User: A patch of helices and loops, mixing hydrophobic and charged side chains, is the surface our 91-residue minibinder covers. It belongs to CoB--CoM heterodisulfide reductase iron-sulfur subunit C from Candidatus Thorarchaeota.

The target, possibly a single domain, is: MEQTDKKGYRGDFPVHDEDVKAKFKYEVADMVGGEGLLRCLKCGACSGGCPVGSVIDYRPRKVLGNVLLGLKDEVLSSDQIWLCAACFTCEERCVQQVNFTDVVTVLRNMASREGNAAPGYVKMAEMVMKNGRVSTRTGLVDKMREQLGLPPLQDPAVDQLVGIMQAAGLTDVIDANKKKEVESE

The starting binder is: GLKLKVSKEDAQEMIDELLDADSEEEELKVIAKFFRKNPITKNEFDQIMDNAGDDDPFGNALWMLLVGVGDEDKEEYYNRAKKELDKYFNQ

Backbone model:
Amino acid sequence: MEQTDKKGYRGDFPVHDEDVKAKFKYEVADMVGGEGLLRCLKCGACSGGCPVGSVIDYRPRKVLGNVLLGLKDEVLSSDQIWLCAACFTCEERCVQQVNFTDVVTVLRNMASREGNAAPGYVKMAEMVMKNGRVSTRTGLVDKMREQLGLPPLQDPAVDQLVGIMQAAGLTDVIDANKKKEVESE
Amino acid sequence: GLKLKVSKEDAQEMIDELLDADSEEEELKVIAKFFRKNPITKNEFDQIMDNAGDDDPFGNALWMLLVGVGDEDKEEYYNRAKKELDKYFNQ
């Protein structure tokens, strides 16, 4: 009997037909920003220039490879798609114009719709819904602005912001990620 | 380059079967069959996916196979994969 290890690739590749979603690459390529995915030639210029990859083990090429391989569930549940700093260095280095930063944005959107958004992004979205800002406005901030001679911060139109977020479907995405987080406790 | 314990004969059979396959589902089953007979470790797979360009003919071949699955121009991709596999087995 094979080892029950579900880490994959030990003796089986692909592990099972159900682990590979062959149409995943087309789902990504059909989205705005994903159009260049299939032009990738595996040259690694994106990984070689990635500033995040200079600090931690992060390879844009590996993310692309997993998409092309059809490992949809692994990609969309992975922390790896949330490591991109959106600096666009990879796009300037890529002669095939894959546009990796745009591809990872598509992947993040897809992951978020499945309840796999990174918790920090969910929290930031909730802060916007509550306060109209990504951070809490405090009395200290108000004091520092006055001391620096800066105008006071304007009160954001929170109701209008929430209305836009609802119309765009973003509140549904936030709710789905909050429910999944509670269920996985 | 990365040295894998994979059969040249099985790889040639895989390419022939891929060229004859009727659907992307069949193509994936052919690739899965090859790796079932010629298993690689997770570490070997990760190295293949991390390797750059010209130094990894097997990785280049795998890339061509994955891009070719279900593609209208699959014959071009699979023939390019064959060339890379020939390079791999001749080094």

Reply: Every structure and binding effect here is computed, not measured. Initially, binder F35, F45 and L62 rest on target F13, binder W63 lies against target C40 and L68, and binder D46 pairs with target K62.

User: The first trial is R36F, in binder helix 2, where the arginine has no steady target contact. How does predicted affinity change?

Reply: It falls, and the variant cannot be placed reliably. The contacts don't explain why, so the starting design stays.

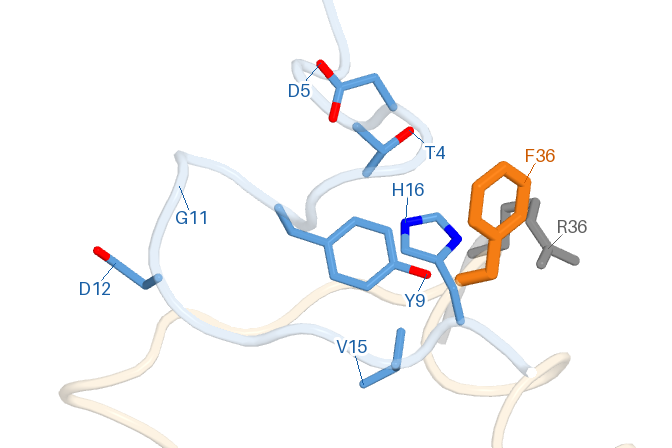
R36F near target Y9, D12 and V15, with the old side chain gray, the new one orange and target residues blue. The close-ups each come from a single predicted structure, whose polar contacts are dashed; the description keeps to bonds found in a majority of the models.

User: Next come E24D and A32L in helix 2, and I40R in a loop. The old residues only graze the target: E24 at A22 and K23, A32 at D17, I40 at R10 and G11. Is affinity predicted to be gained or lost?

Reply: Gained, so all three carry forward. Binder L32 settles against target F13 and D17, while D24 and R40 contribute little contact. The larger leucine may fill a gap, though no substitution is tested alone.

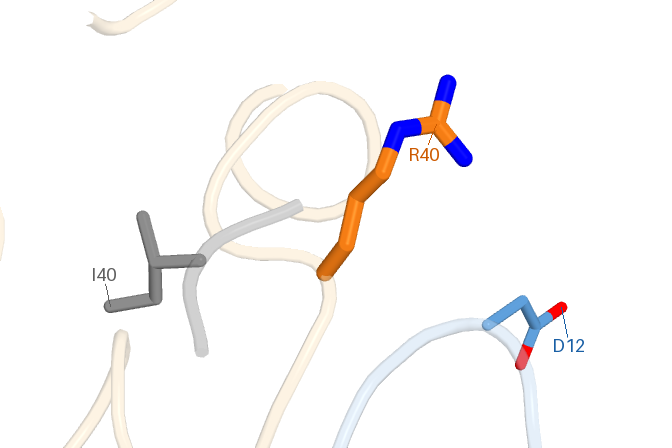
I40R beside target D12.

User: Now R40I, V67A and V69I. Binder R40 brushes target Y9, G11 and D12, and loop residue V69 brushes target A22 and K25. V67, in helix 4, touches target L68 and hydrogen-bonds through its backbone to target K25. How does this stack up against the best design so far?

Reply: Behind it on predicted binding, with an uncertain pose. Alanine might cover target L68 less well, but the blame cannot be assigned.

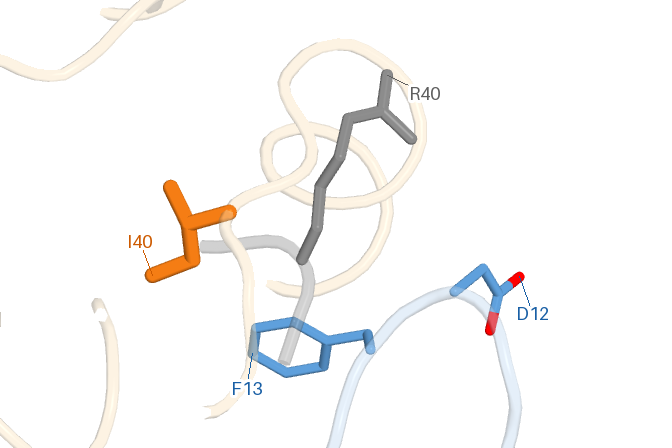
R40I near target D12 and F13, with the variant laid onto the earlier pose.

User: Binder loop residue D54 makes no steady contact, while W63 in helix 4 lies on target K42, L68 and L69. Do D54Y and W63E cost us predicted binding?

Reply: Yes, and no reliable pose emerges. A charged glutamate probably suits those leucines poorly, although D54Y could contribute.

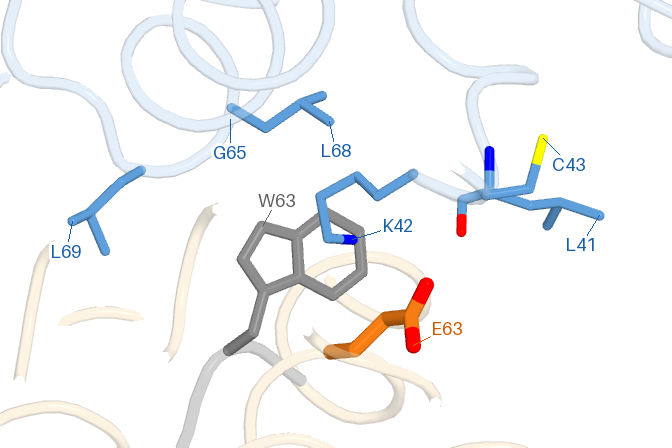
W63E near target K42, L68 and L69.

User: Take W63T with F45R and M49Y in helix 3. Besides W63's contacts, F45 touches target F13, P14 and L69, and M49 touches target L69 and bonds through its backbone to target K42. Should this set be avoided?

Reply: Yes, predicted binding drops sharply, and the placement is doubtful. Removing two aromatic side chains together plausibly strips the hydrophobic center of the interface.

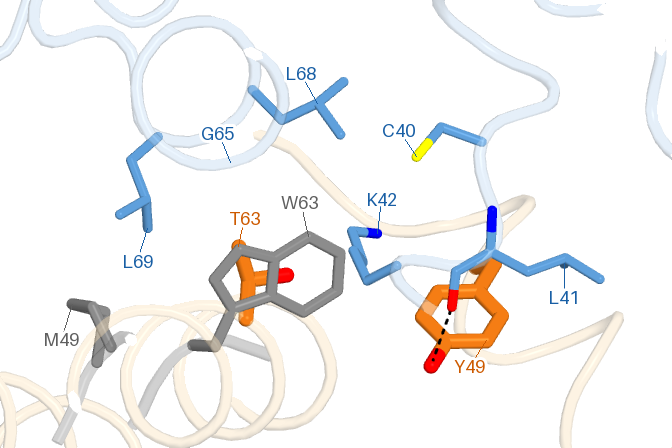
W63T and M49Y near target K42, G65, L68 and L69.

User: Neither binder Q47, in helix 3, nor N51, in the following loop, holds a steady contact. Would Q47E with N51R make a stronger or weaker candidate?

Reply: Stronger, the prediction suggests, and both are kept. E47 stays clear of the target, but R51's backbone hydrogen-bonds to target K42 and R61, and binder D56 gains a salt bridge to target K42. N51 makes the same backbone bonds in the starting design, so loop positioning may matter more than arginine itself.

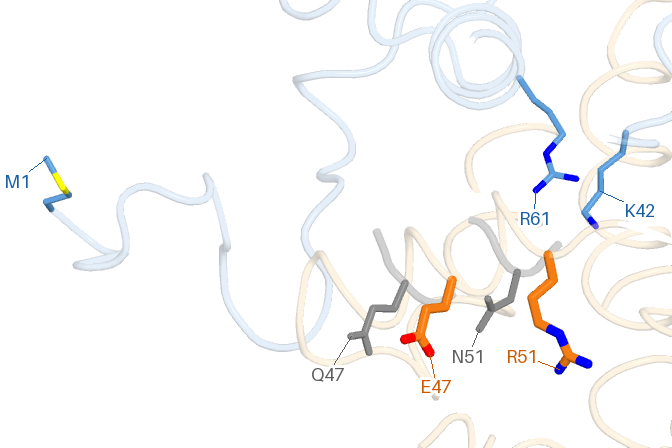
N51R and Q47E with target K42 and R61.

User: Binder R40 now just skims target D12. Describe the change in predicted affinity from R40L.

Reply: It falls. Leucine skims target G11 and F13, while binder F45 loses target L69 and binder V67 loses its bond to target K25. The effect is probably indirect.

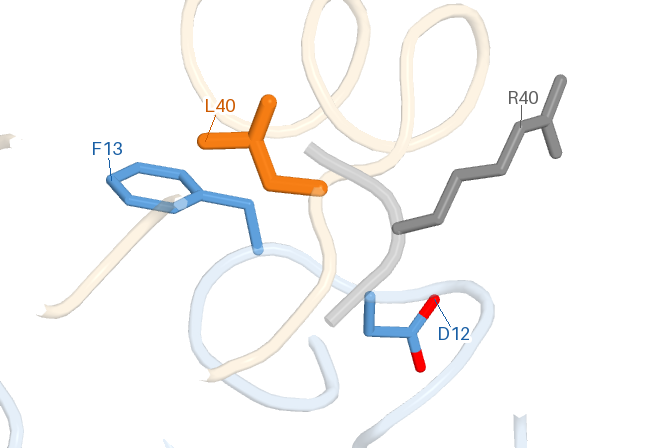
R40L beside target D12 and F13.

User: The next trial combines E25I, R40Y and F45I. Binder E25, in helix 2, hydrogen-bonds to the backbone of target A22, R40 skims target D12, and F45 contacts target F13, P14, V15 and L69. Does predicted affinity rise or fall?

Reply: It falls steeply, leaving no dependable pose. Isoleucine can neither make glutamate's hydrogen bond nor match phenylalanine's reach, and either loss could matter.

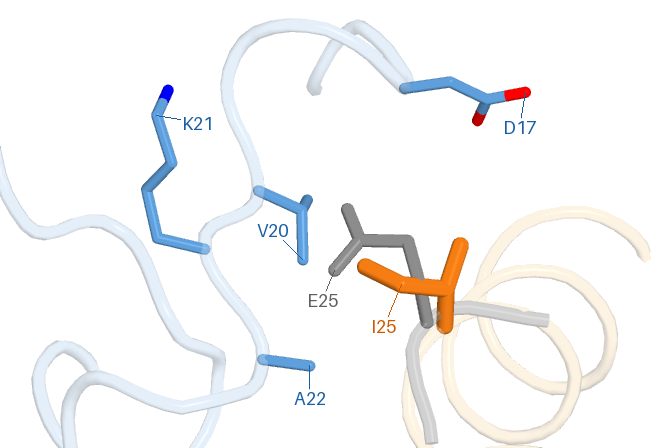
E25I near target V20, K21 and A22.

User: What about F45L with V69Q? Binder F45 has those same contacts, and V69's backbone bonds to target K25 and Y26. Where does this rank against the best design so far?

Reply: Far behind in predicted binding. Neither new residue holds a steady contact, and binder R51 loses its backbone bonds. Leucine may be too small here, though V69Q confounds the comparison.

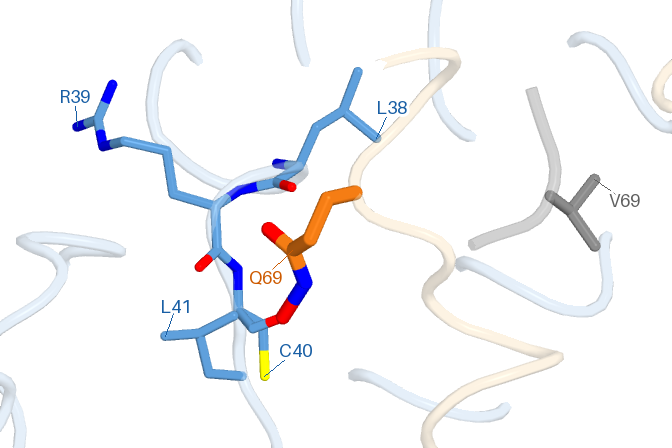
V69Q near target L38, R39 and C40, with the old binder laid onto the new pose.

User: Binder W63 now hydrogen-bonds to the backbone of target C40 and touches target K42, R61, L64, G65 and L68. Y77, in helix 5, grazes target L38. Is there a predicted binding cost to W63F with Y77W?

Reply: Yes, there is. F63 still meets target K42, G65 and L68 and adds L69, but the C40 bond disappears, and W77 has no steady contact. Phenylalanine lacks tryptophan's ring NH, a likely but unisolated cause.

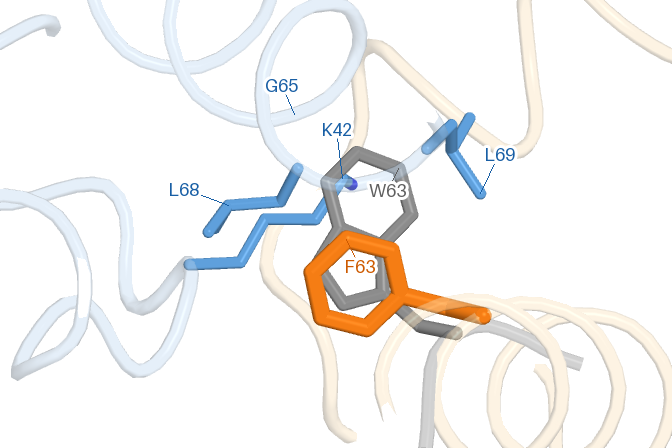
W63F among target K42, G65, L68 and L69, with the old binder laid onto the new pose.

User: Binder loop residue P39 lightly touches target F13. L66, in helix 4, sits on target L68 and L69, its backbone bonded to target K25. Should P39E with L66H be avoided?

Reply: Yes, predicted binding drops heavily, and the pose shifts. E39 has no steady contact, while H66 keeps target L69 but trades K25 and L68 for target K42. A polar ring probably fits the leucine patch less well.

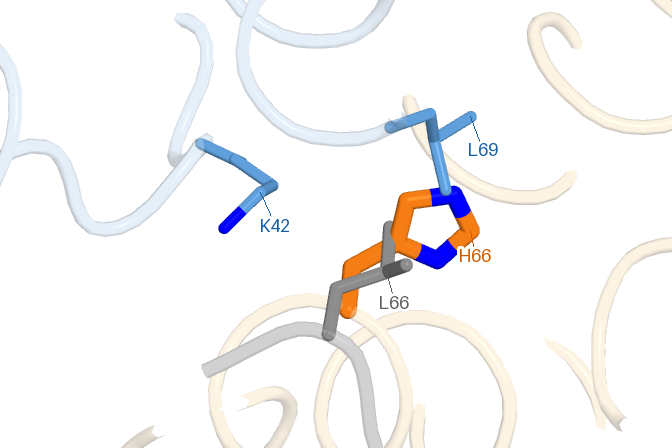
L66H with target K42 and L69, with the old binder laid onto the new pose.

User: Consider P39D, R40I and E75D. Binder P39 and R40 graze target F13 and D12 respectively, and E75, in helix 5, has no steady contact. Is this a stronger or weaker candidate?

Reply: Stronger, as modelled, and all three carry forward. Neither aspartate engages the target and I40 only brushes target F13, yet binder K42 gains contacts with target F13, N66 and E74. The loop may seat helix 3 differently. R40I also appears in an earlier losing set, so context seems to matter.

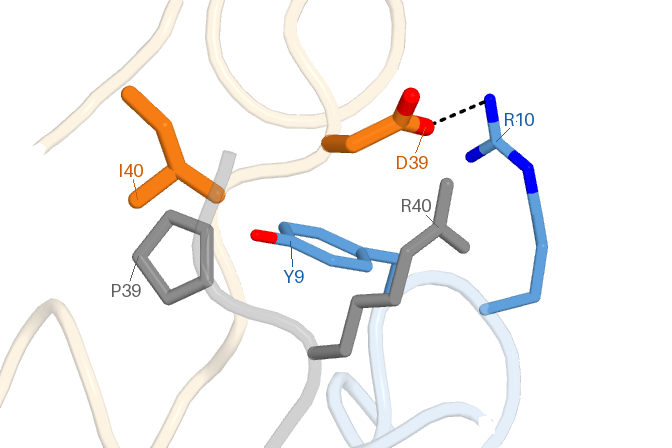
P39D and R40I near target Y9 and R10, with the old binder laid onto the new pose.

User: Binder E44, in helix 3, has no steady contact. What does E44I do to predicted affinity?

Reply: It rises, and the substitution is kept. I44 makes no steady contact either, but binder F35 reaches target L69, binder T41 hydrogen-bonds to target D12, and binder K42 pairs backbones with target F13 while losing target P14 and E74. The benefit appears indirect.

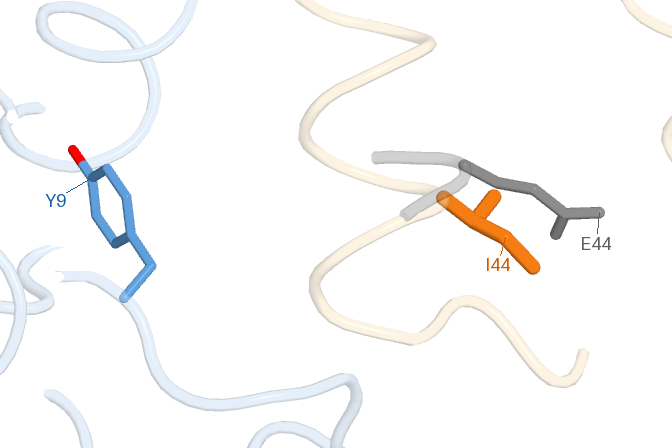
E44I near target Y9.

User: Now F35R, G68A and V69K. Binder F35, in helix 2, rests on target L69, G68 ends helix 4 grazing target K25, and V69's backbone bonds to target K25 and Y26. Is predicted affinity gained or lost?

Reply: Lost, by a wide margin, with no trustworthy pose. Positive charges beside target L69 and K25 could both be unfavorable.

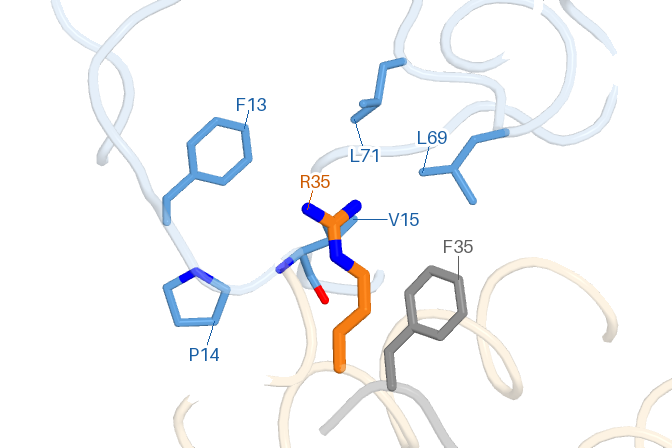
F35R near target F13, V15 and L69, with the variant laid onto the earlier pose.

User: In helix 2, binder L32 now touches target V15 and V20, and R36 forms a salt bridge with target D17. How does L32F with R36Q compare with the best design so far?

Reply: Its predicted binding is behind. F32 spreads over target F13, P14, V20 and L69, but Q36 loses the salt bridge, and binder T41 and K42 lose hydrogen bonds to target D12 and F13. The extra bulk may displace neighbors, or the missing charge may be responsible.

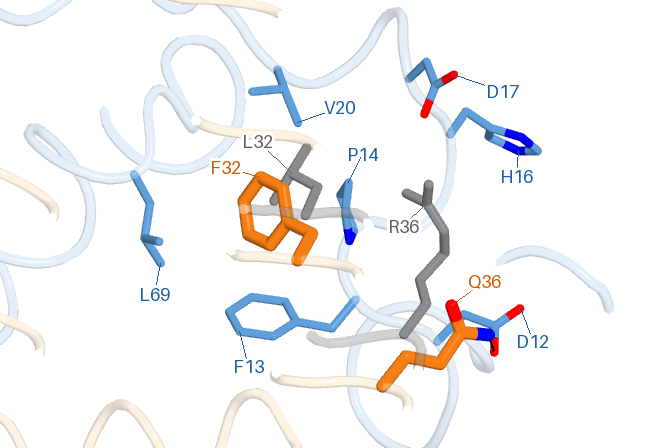
L32F and R36Q near target F13, D17, V20 and L69.

User: Binder D50, in helix 3, forms salt bridges with target R59 and R61 and touches target K62. Loop residue G70 grazes target Y26. Do D50Y and G70M cost any predicted binding?

Reply: Yes, a great deal, and the pose becomes unreliable. Tyrosine cannot balance that basic cluster, a plausible cause, though methionine could also strain the loop.

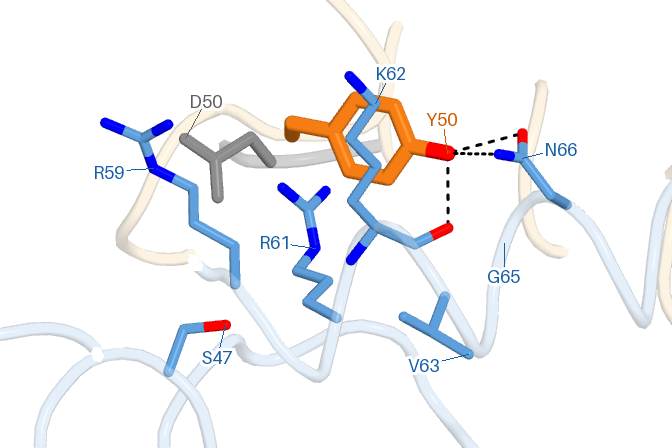
D50Y near target R59, R61 and K62.

User: Which design comes out best overall, and what does this target want?

Reply: The best carries E24D, A32L, P39D, E44I, Q47E, N51R and E75D, with position 40 back to isoleucine. Its predicted binding is far better than the start's, and its interface is modelled confidently.

Its sequence is: GLKLKVSKEDAQEMIDELLDADSDEEELKVILKFFRKNDITKNIFDEIMDRAGDDDPFGNALWMLLVGVGDEDKDEYYNRAKKELDKYFNQ

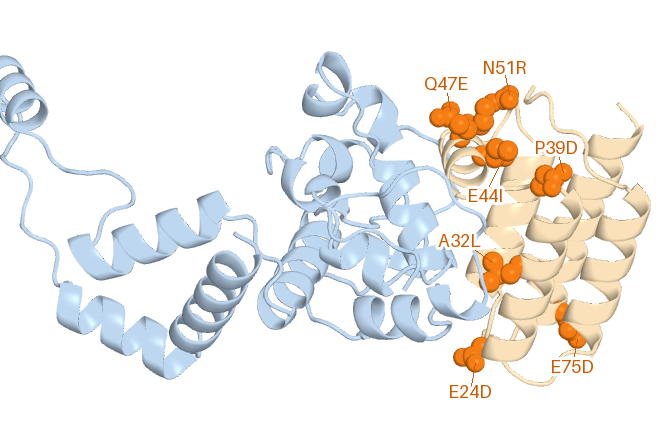
The final complex, with the target pale blue, the binder pale orange and side chains differing from the start as orange spheres.

The predictions favor a hydrophobic center: binder F35, F45, L66 and V67 over target L68 and L69, with binder L28 and L32 on target V20. Tryptophan suits binder position 63, offering both a broad ring and a hydrogen bond to target C40.

Around that center they favor complementary charges, with binder D50 facing target R59 and R61, D56 facing target K42, and R36 facing target D17. Backbone bonds hold the edges, linking binder 48–53 to target K42 and R61, binder 66, 67 and 69 to target K25, and binder 41–43 to target D12 and F13.

They disfavor shrinking the central aromatics, placing polar groups on the leucine patch and removing salt bridges, although that evidence comes from combined substitutions. Positions with little contact, such as binder 40 and 44, also move predicted binding and deserve individual testing.